Q: The target is a WYL domain-containing protein from Bacillales, possibly just one domain of it: MKYILRKHMEEKVPLEIIYLSEQGKITQRKIQVLEIYPGHIHAFCFLRQTKRTFKMNNILSARLIKAKYDQSG

The starting binder is a nanobody: QVQLQESGGGLVQAGGSLRLSCAASGSTSGIIYTGWYRQAPGKEREQVAGISKRGTLIYADSVKGRFTISRDNDTVYLQMNSLKPEDTAVYYCAAYSVSYTYGMTDYTYWGQGTQVTVSS

Here is the predicted structure of the unmutated complex.
């Protein structure tokens, strides 16, 4: 997990996560990571247009979004 | 496609134990989270426990210390100890699956449900 977060921040490539809430709801979010902590991250959430705290253990999946995927269609 | 086979429900006296099983088959490699949910008559379905592919465990406050979720390959278990009449419900297994072939697509697969009845 921390490798993909660092790569996102270093390469300035959008990050898409699948996030599990404390109530068990699963959502997809596009984020910009601002700070990385041992148990959580602070990130800007493009869906909510606001800063959010995401628990590291509740990030179910993360993927770097590359421009070529958007253009291959 | 993913198929979920639930088992282990039944009638038990308060203070007793049951172990639920949820066996997944089919295209299971995309499953990133499996959860146990329950629904009592006249109530909304609520999450009881969940386990992620990475091993993250989630428990509802009402079951912490009494229920334990675990996984062995494609089978997820819910060990339910110190059962109370309030735990009476239909219990459902659900698996959340993702694919990245054509962007991100996701599916939630549900089992048929198994009745758990706890008598006082």
């Amino acid at each position: 997990m921390k490798y993909i977060l660092r790569k996102h921040m270093e390469e300035k490539v959008p990050l898409e996560i699948i996030y599990l809430s404390e109530q068990g709801k699963i959502t997809q979010r596009k984020i910009q990571v601002l700070e990385i902590y041992p148990g959580h991250i602070h990130a800007f959430c493009f869906l909510r247009q606001t800063k959010r705290t995401f628990k590291m253990n509740n990030i179910l999946s993360a993927r770097l979004i590359k421009a070529k995927y958007d253009q291959s269609g | 496609q993913v198929q979920l086979q639930e088992s282990g429900g039944g009638l038990v006296q308060a203070g007793g134990s049951l172990r639920l099983s949820c066996a997944a088959s089919g295209s299971t490699s995309g499953i990133i989270y499996t959860g146990w949910y329950r629904q009592a008559p006249g109530k909304e379905r609520e999450q009881v426990a969940g386990i992620s592919k990475r091993g993250t465990l989630i428990y509802a406050d009402s079951v912490k210390g009494r229920f334990t979720i675990s996984r062995d390959n494609d089978t997820v278990y819910l060990q339910m100890n110190s059962l109370k009449p309030e735990d009476t419900a239909v219990y459902y297994c659900a698996a959340y699956s993702v694919s990245y072939t054509y962007g991100m697509t996701d599916y939630t697969y549900w089992g048929q449900g198994t009745q758990v009845t706890v008598s006082s």

How does it sit, numbering each chain sequentially rather than by an antibody scheme?

A: It covers a hydrophobic patch on the target's strands, formed by I18, L20, I26 and L60. The binder contributes I32 and Y33 from CDR1, I58 from CDR2, and Y96, V98 and M104 from CDR3, with hydrogen bonds nearby from T56, Y100 and D106. Every structure and binding outcome here comes from computation, not measurement.

Q: What does the first step, Y33D+Y100P, do?

A: Binder Y33 rests against target L20, I26 and L60, while Y100 hydrogen-bonds to target S61 and touches R63. The pair underperforms badly in silico. No reliable pose emerges; a charge on the hydrophobic patch or a proline constraining CDR3 could be responsible.

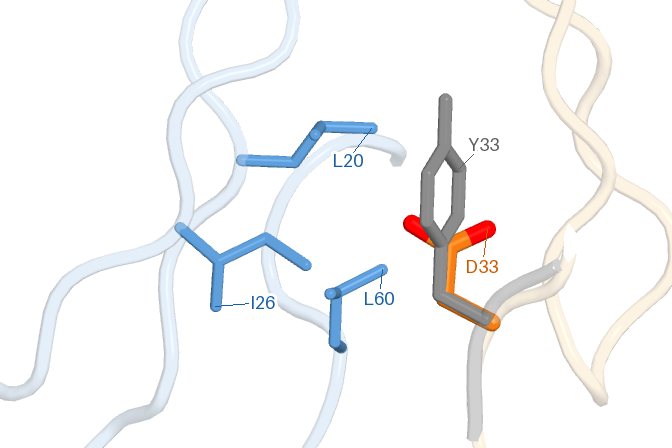
Y33D overlaid on the earlier pose, with the old side chain gray, the new orange, and target L20, I26 and L60 blue. Each close-up shows one of several predicted models, with close polar atoms joined by dashes; the text goes by what most predictions agree on, which may be fewer bonds.

Q: And R54K+Y100L?

A: R54, in CDR2, only grazes target M1, M56, N57, I59 and L60; Y100 meets target S61 and R63. Predicted binding is about unchanged, so the start remains the parent, the best design so far. K54 hydrogen-bonds to the target's I59 backbone while L100 loses tyrosine's bond, so the effects may cancel.

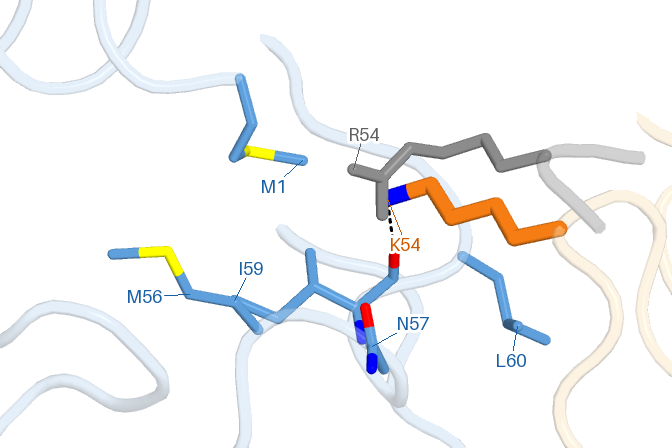
R54K beside target M1, M56, N57, I59 and L60.

Q: What about R54G+Y96S+V98I?

A: Besides the loosely placed R54, this replaces Y96, lying on target I18 and I26, and V98, on target I18. The variant is predicted to bind more weakly. Its placement is uncertain, so contacts cannot explain why.

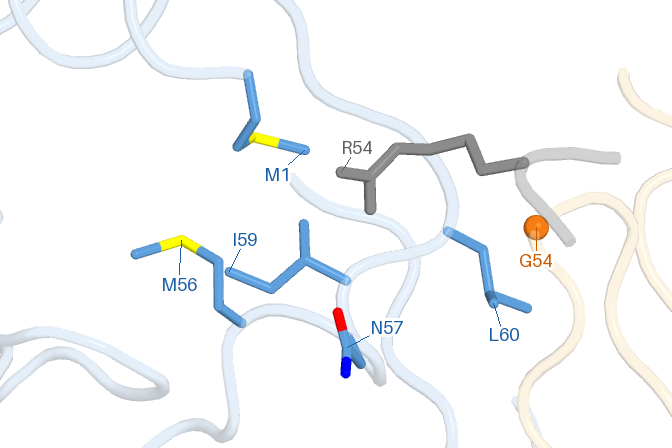
R54G beside target M1, M56, N57, I59 and L60.

Q: How does Y96F+Y100I+M104K fare?

A: Y96 covers target I18 and I26, Y100 target S61 and R63, and M104 target E16, I18 and Q28. The combination is computed to be unfavorable. F96 keeps only target I26, I100 has no lasting contact, and K104 just brushes target R63, suggesting CDR3 loses much of its grip.

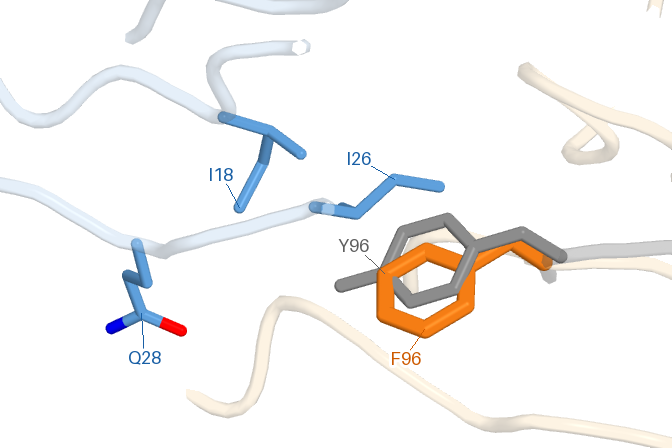
Y96F with target I18, I26 and Q28.

Q: And T56V+I58V, in CDR2?

A: T56 hydrogen-bonds to the target's N57 backbone, and I58 touches target L20. The pair is computed to be neutral and is not kept. Both valines reach target L20, with V56 also on target N57 and V58 on target G24; new packing may offset the lost bond.

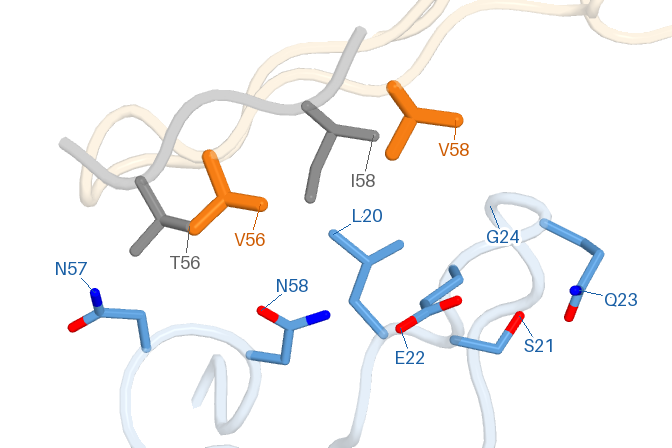
T56V+I58V with target L20, G24 and N57.

Q: What happens with Y33R+T56I+Y96F?

A: The two tyrosines span the hydrophobic patch, and T56 holds target N57. These replacements are predicted to destabilize the complex greatly. There is no dependable pose, though charged arginine facing nonpolar side chains is a plausible cause.

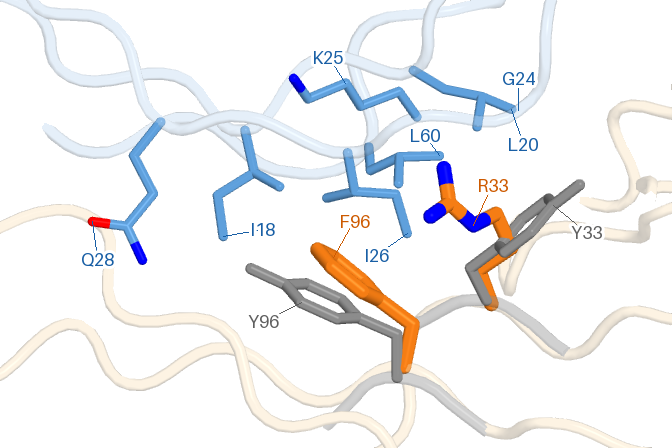
Y33R+Y96F overlaid on the earlier pose, near target I18, L20, I26 and L60.

Q: What about I32V alone?

A: I32 contacts target I18 and L60. The variant roughly matches the parent in silico, and I32 stays. Valine retains only target L60, but binder Q47 and M104 gain contacts that may compensate.

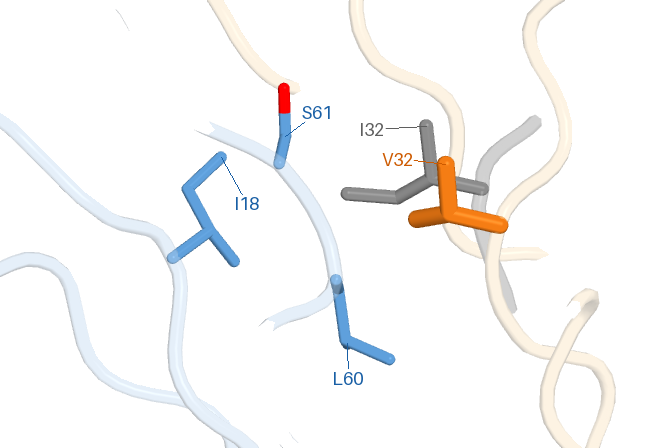
I32V with target I18, L60 and S61.

Q: And R54K alone?

A: R54 skims the target around M56 and I59. Lysine is predicted to bind more tightly, giving a new parent. It hydrogen-bonds to the target's M56 backbone, and framework Q47 to the target's G24 backbone. Its compact amine may reach backbone carbonyls more easily, and Y100L probably masks this gain in the earlier pair.

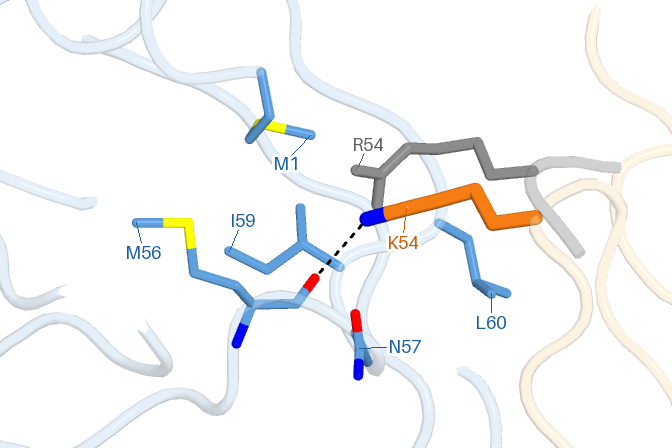
R54K near target M1, M56, N57, I59 and L60.

Q: What does Y33F do?

A: In this parent Y33 lies against target L20 and I26. Removing its hydroxyl is computed to be unfavorable. F33 keeps both contacts and adds target L60, so local packing does not explain the result. Binder D106 loses its bond to target Q28, which might contribute.

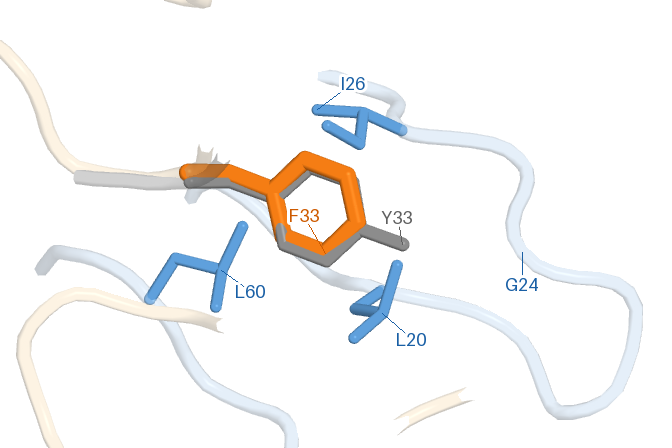
Y33F with target L20, G24, I26 and L60.

Q: And V98P, in CDR3?

A: V98 leans on target I18. Proline underperforms in silico. That contact survives, but binder D106 again lets go of target Q28, perhaps because proline alters the loop's shape.

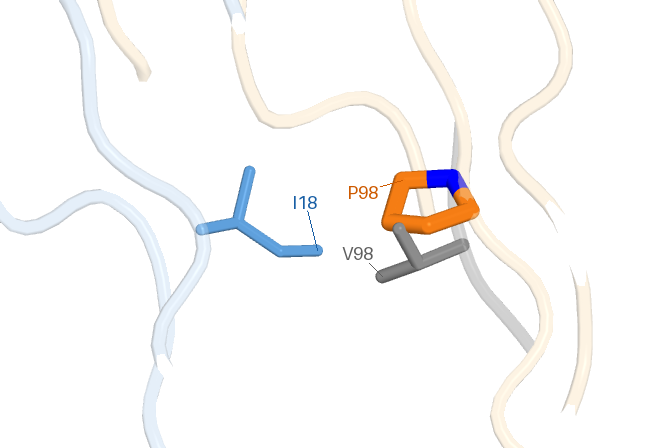
V98P beside target I18.

Q: How about I58V+D106L?

A: I58 now touches target L20, E22 and G24, and D106 hydrogen-bonds to target Q28. The pair is predicted to stabilize the complex and is carried forward. V58 keeps target L20 and G24, L106 settles on target I18, and binder M104 broadens its contacts, bonding to target Q28 through its own backbone. Leucine plausibly extends the hydrophobic cover, although neither replacement is isolated.

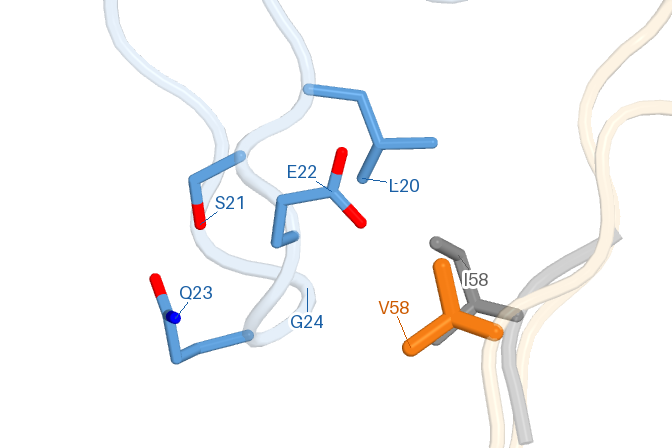
I58V with target L20, E22 and G24.

Q: What about Y33F+K53Y+T56V?

A: Y33 covers target L20, I26 and L60, K53 in CDR2 has no consistent partner, and T56 bonds to the target's N57 backbone. The trio outperforms the parent in silico and succeeds it. Y53 lies against target L60 and hydrogen-bonds to its backbone, while binder S52 also gains contact there. F33 holds target L20 and I26, and V56 target L20 and N57. Given the earlier Y33F and T56V steps, Y53 is the likeliest contributor, but that remains an inference.

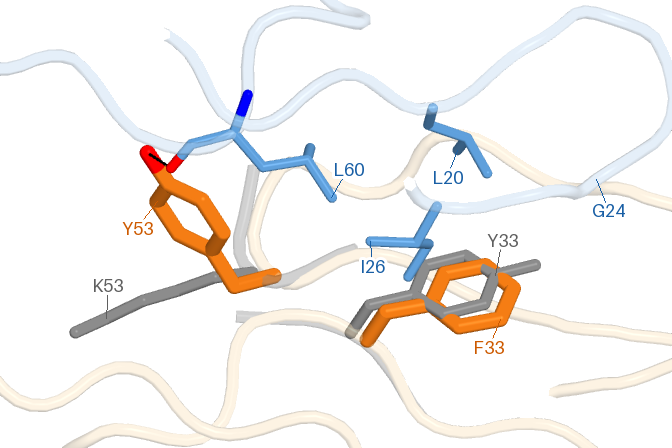
Y33F+K53Y with target L20, G24, I26 and L60.

Q: And V98T+M104D+L106V?

A: All three old residues touch target I18. L106 also meets target I26, and M104 spreads across target E16, I17, S61, A62 and R63. This design is predicted to bind far more weakly. D104 forms a salt bridge with target R63 but sheds most of methionine's packing, while T98 and V106 touch only target I18. The charge pair apparently cannot repay the lost nonpolar cover.

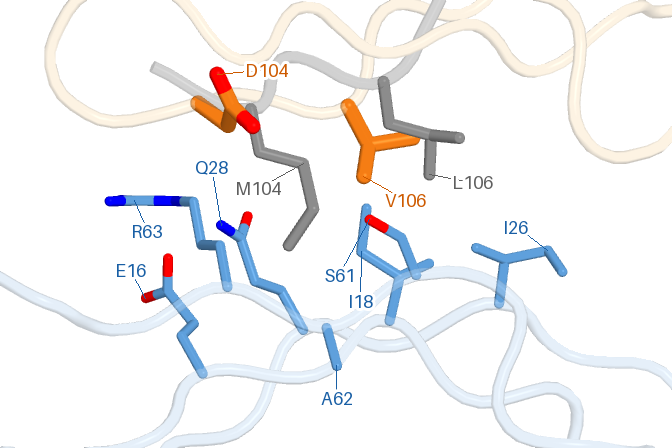
M104D+L106V with target E16, I18, I26, Q28 and R63.

Q: What comes of S52F+V58L, in CDR2?

A: S52 sits against target L60, and V58 against target L20 and G24. The pair is computed to be highly unfavorable. No trustworthy arrangement appears; the larger side chains may crowd the interface.

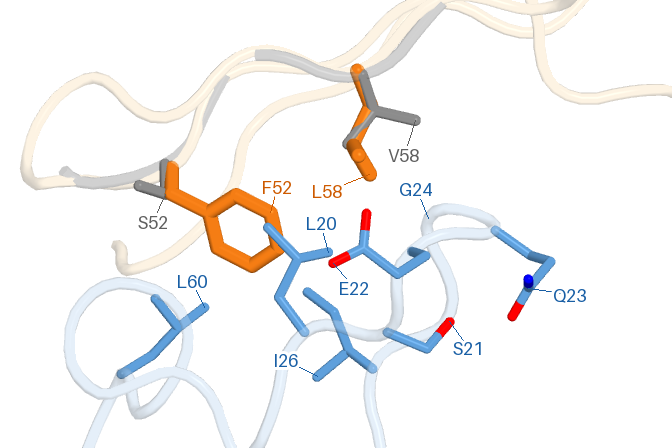
S52F+V58L overlaid on the earlier pose, near target L20, G24 and L60.

Q: And S52K+L106F?

A: S52 touches target L60, and L106 target I18 and I26. The variant underperforms severely in silico. Both new residues keep those partners, but binder Y53 comes off target L60, and Q47 loses its bond to target G24. Lysine's bulk may displace the neighboring tyrosine.

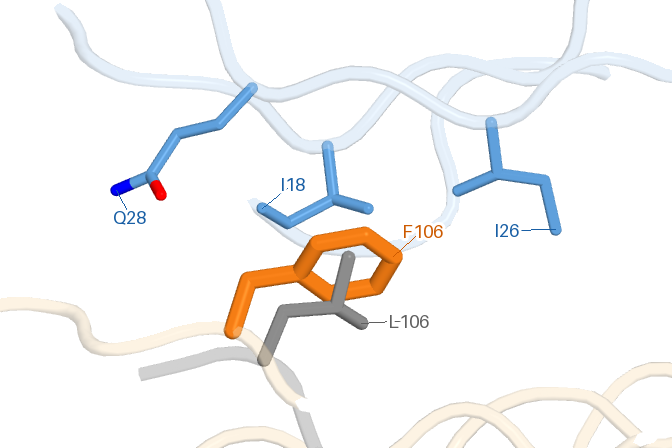
L106F with target I18, I26 and Q28.

Q: How does I32Y+L106M do?

A: I32 now touches only target L60, while L106 bridges target I18 and I26. The pair is predicted to destabilize the complex markedly. Y32 adds target I18 and I26, M106 trades target I26 for Q28, and binder S52 leaves target L60. With CDR3 also gaining bonds to target R63, the contacts offer no clear explanation.

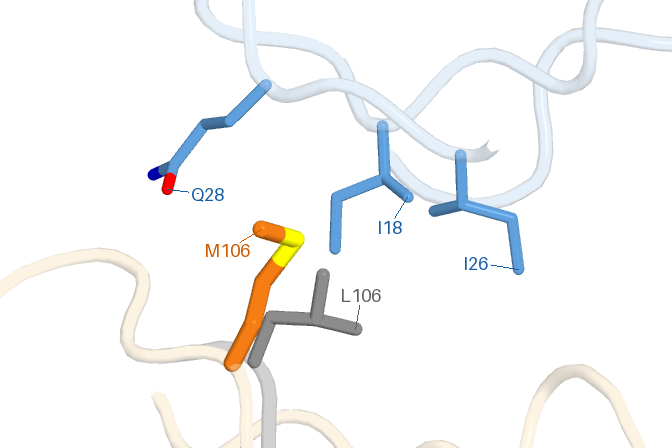
L106M with target I18, I26 and Q28.

Q: What about F33S?

A: F33 lays its ring on target L20 and I26. Serine is predicted to bind much more weakly. It scarcely reaches target I26 and L60, and binder Q47 loses its bond to target G24. The patch probably needs a large, mostly nonpolar partner here.

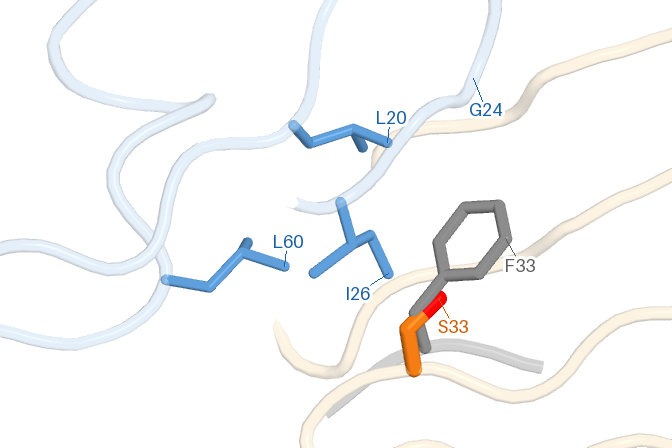
F33S with target L20, G24, I26 and L60.

Q: And S52I?

A: S52 is tucked against target L60. Isoleucine is computed to be strongly unfavorable. It keeps that contact, but binder Q47, Y53 and K54 lose bonds to the target backbone at G24, L60 and M56. Extra bulk likely pushes CDR2 out of place, which also fits the phenylalanine and lysine variants.

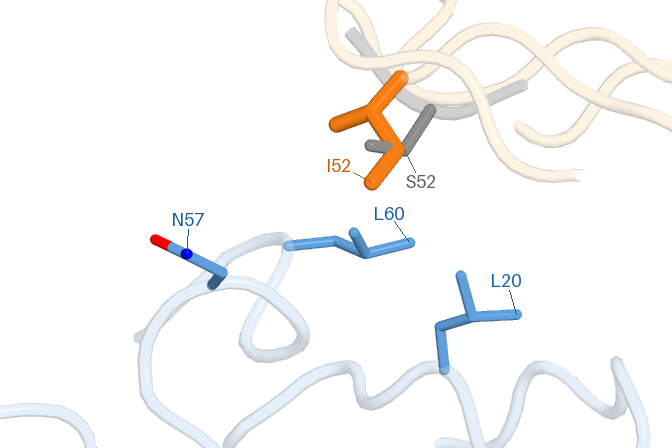
S52I with target L20, N57 and L60.

Q: Which design is best overall?

A: The parent carrying Y33F+K53Y+R54K+T56V+I58V+D106L, which is predicted to bind far more tightly than the start, with a confidently modelled interface: QVQLQESGGGLVQAGGSLRLSCAASGSTSGIIFTGWYRQAPGKEREQVAGISYKGVLVYADSVKGRFTISRDNDTVYLQMNSLKPEDTAVYYCAAYSVSYTYGMTLYTYWGQGTQVTVSS

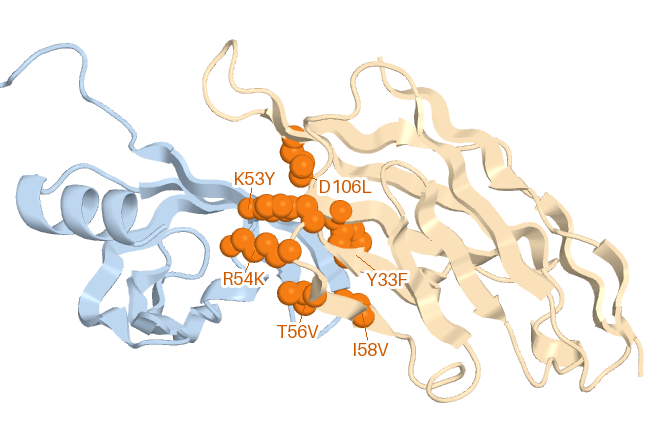
The final complex, target pale blue and binder pale orange, with side chains changed from the start as orange spheres.

Q: What does this target want from a binder?

A: The predictions favor nonpolar cover over target I18, L20, I26 and L60. On the binder, that means an aromatic ring at 33, aliphatic side chains at 32, 56, 58, 98 and 106, and retaining Y96 and the wide-reaching M104. They also favor hydrogen bonds to the target backbone from Q47, Y53 and K54, and to target S61 from Y100.

They disfavor bulk at binder position 52, serine at 33 and proline at 98. Charge at 33 or 104 also looks best avoided, though that evidence comes only from combined replacements.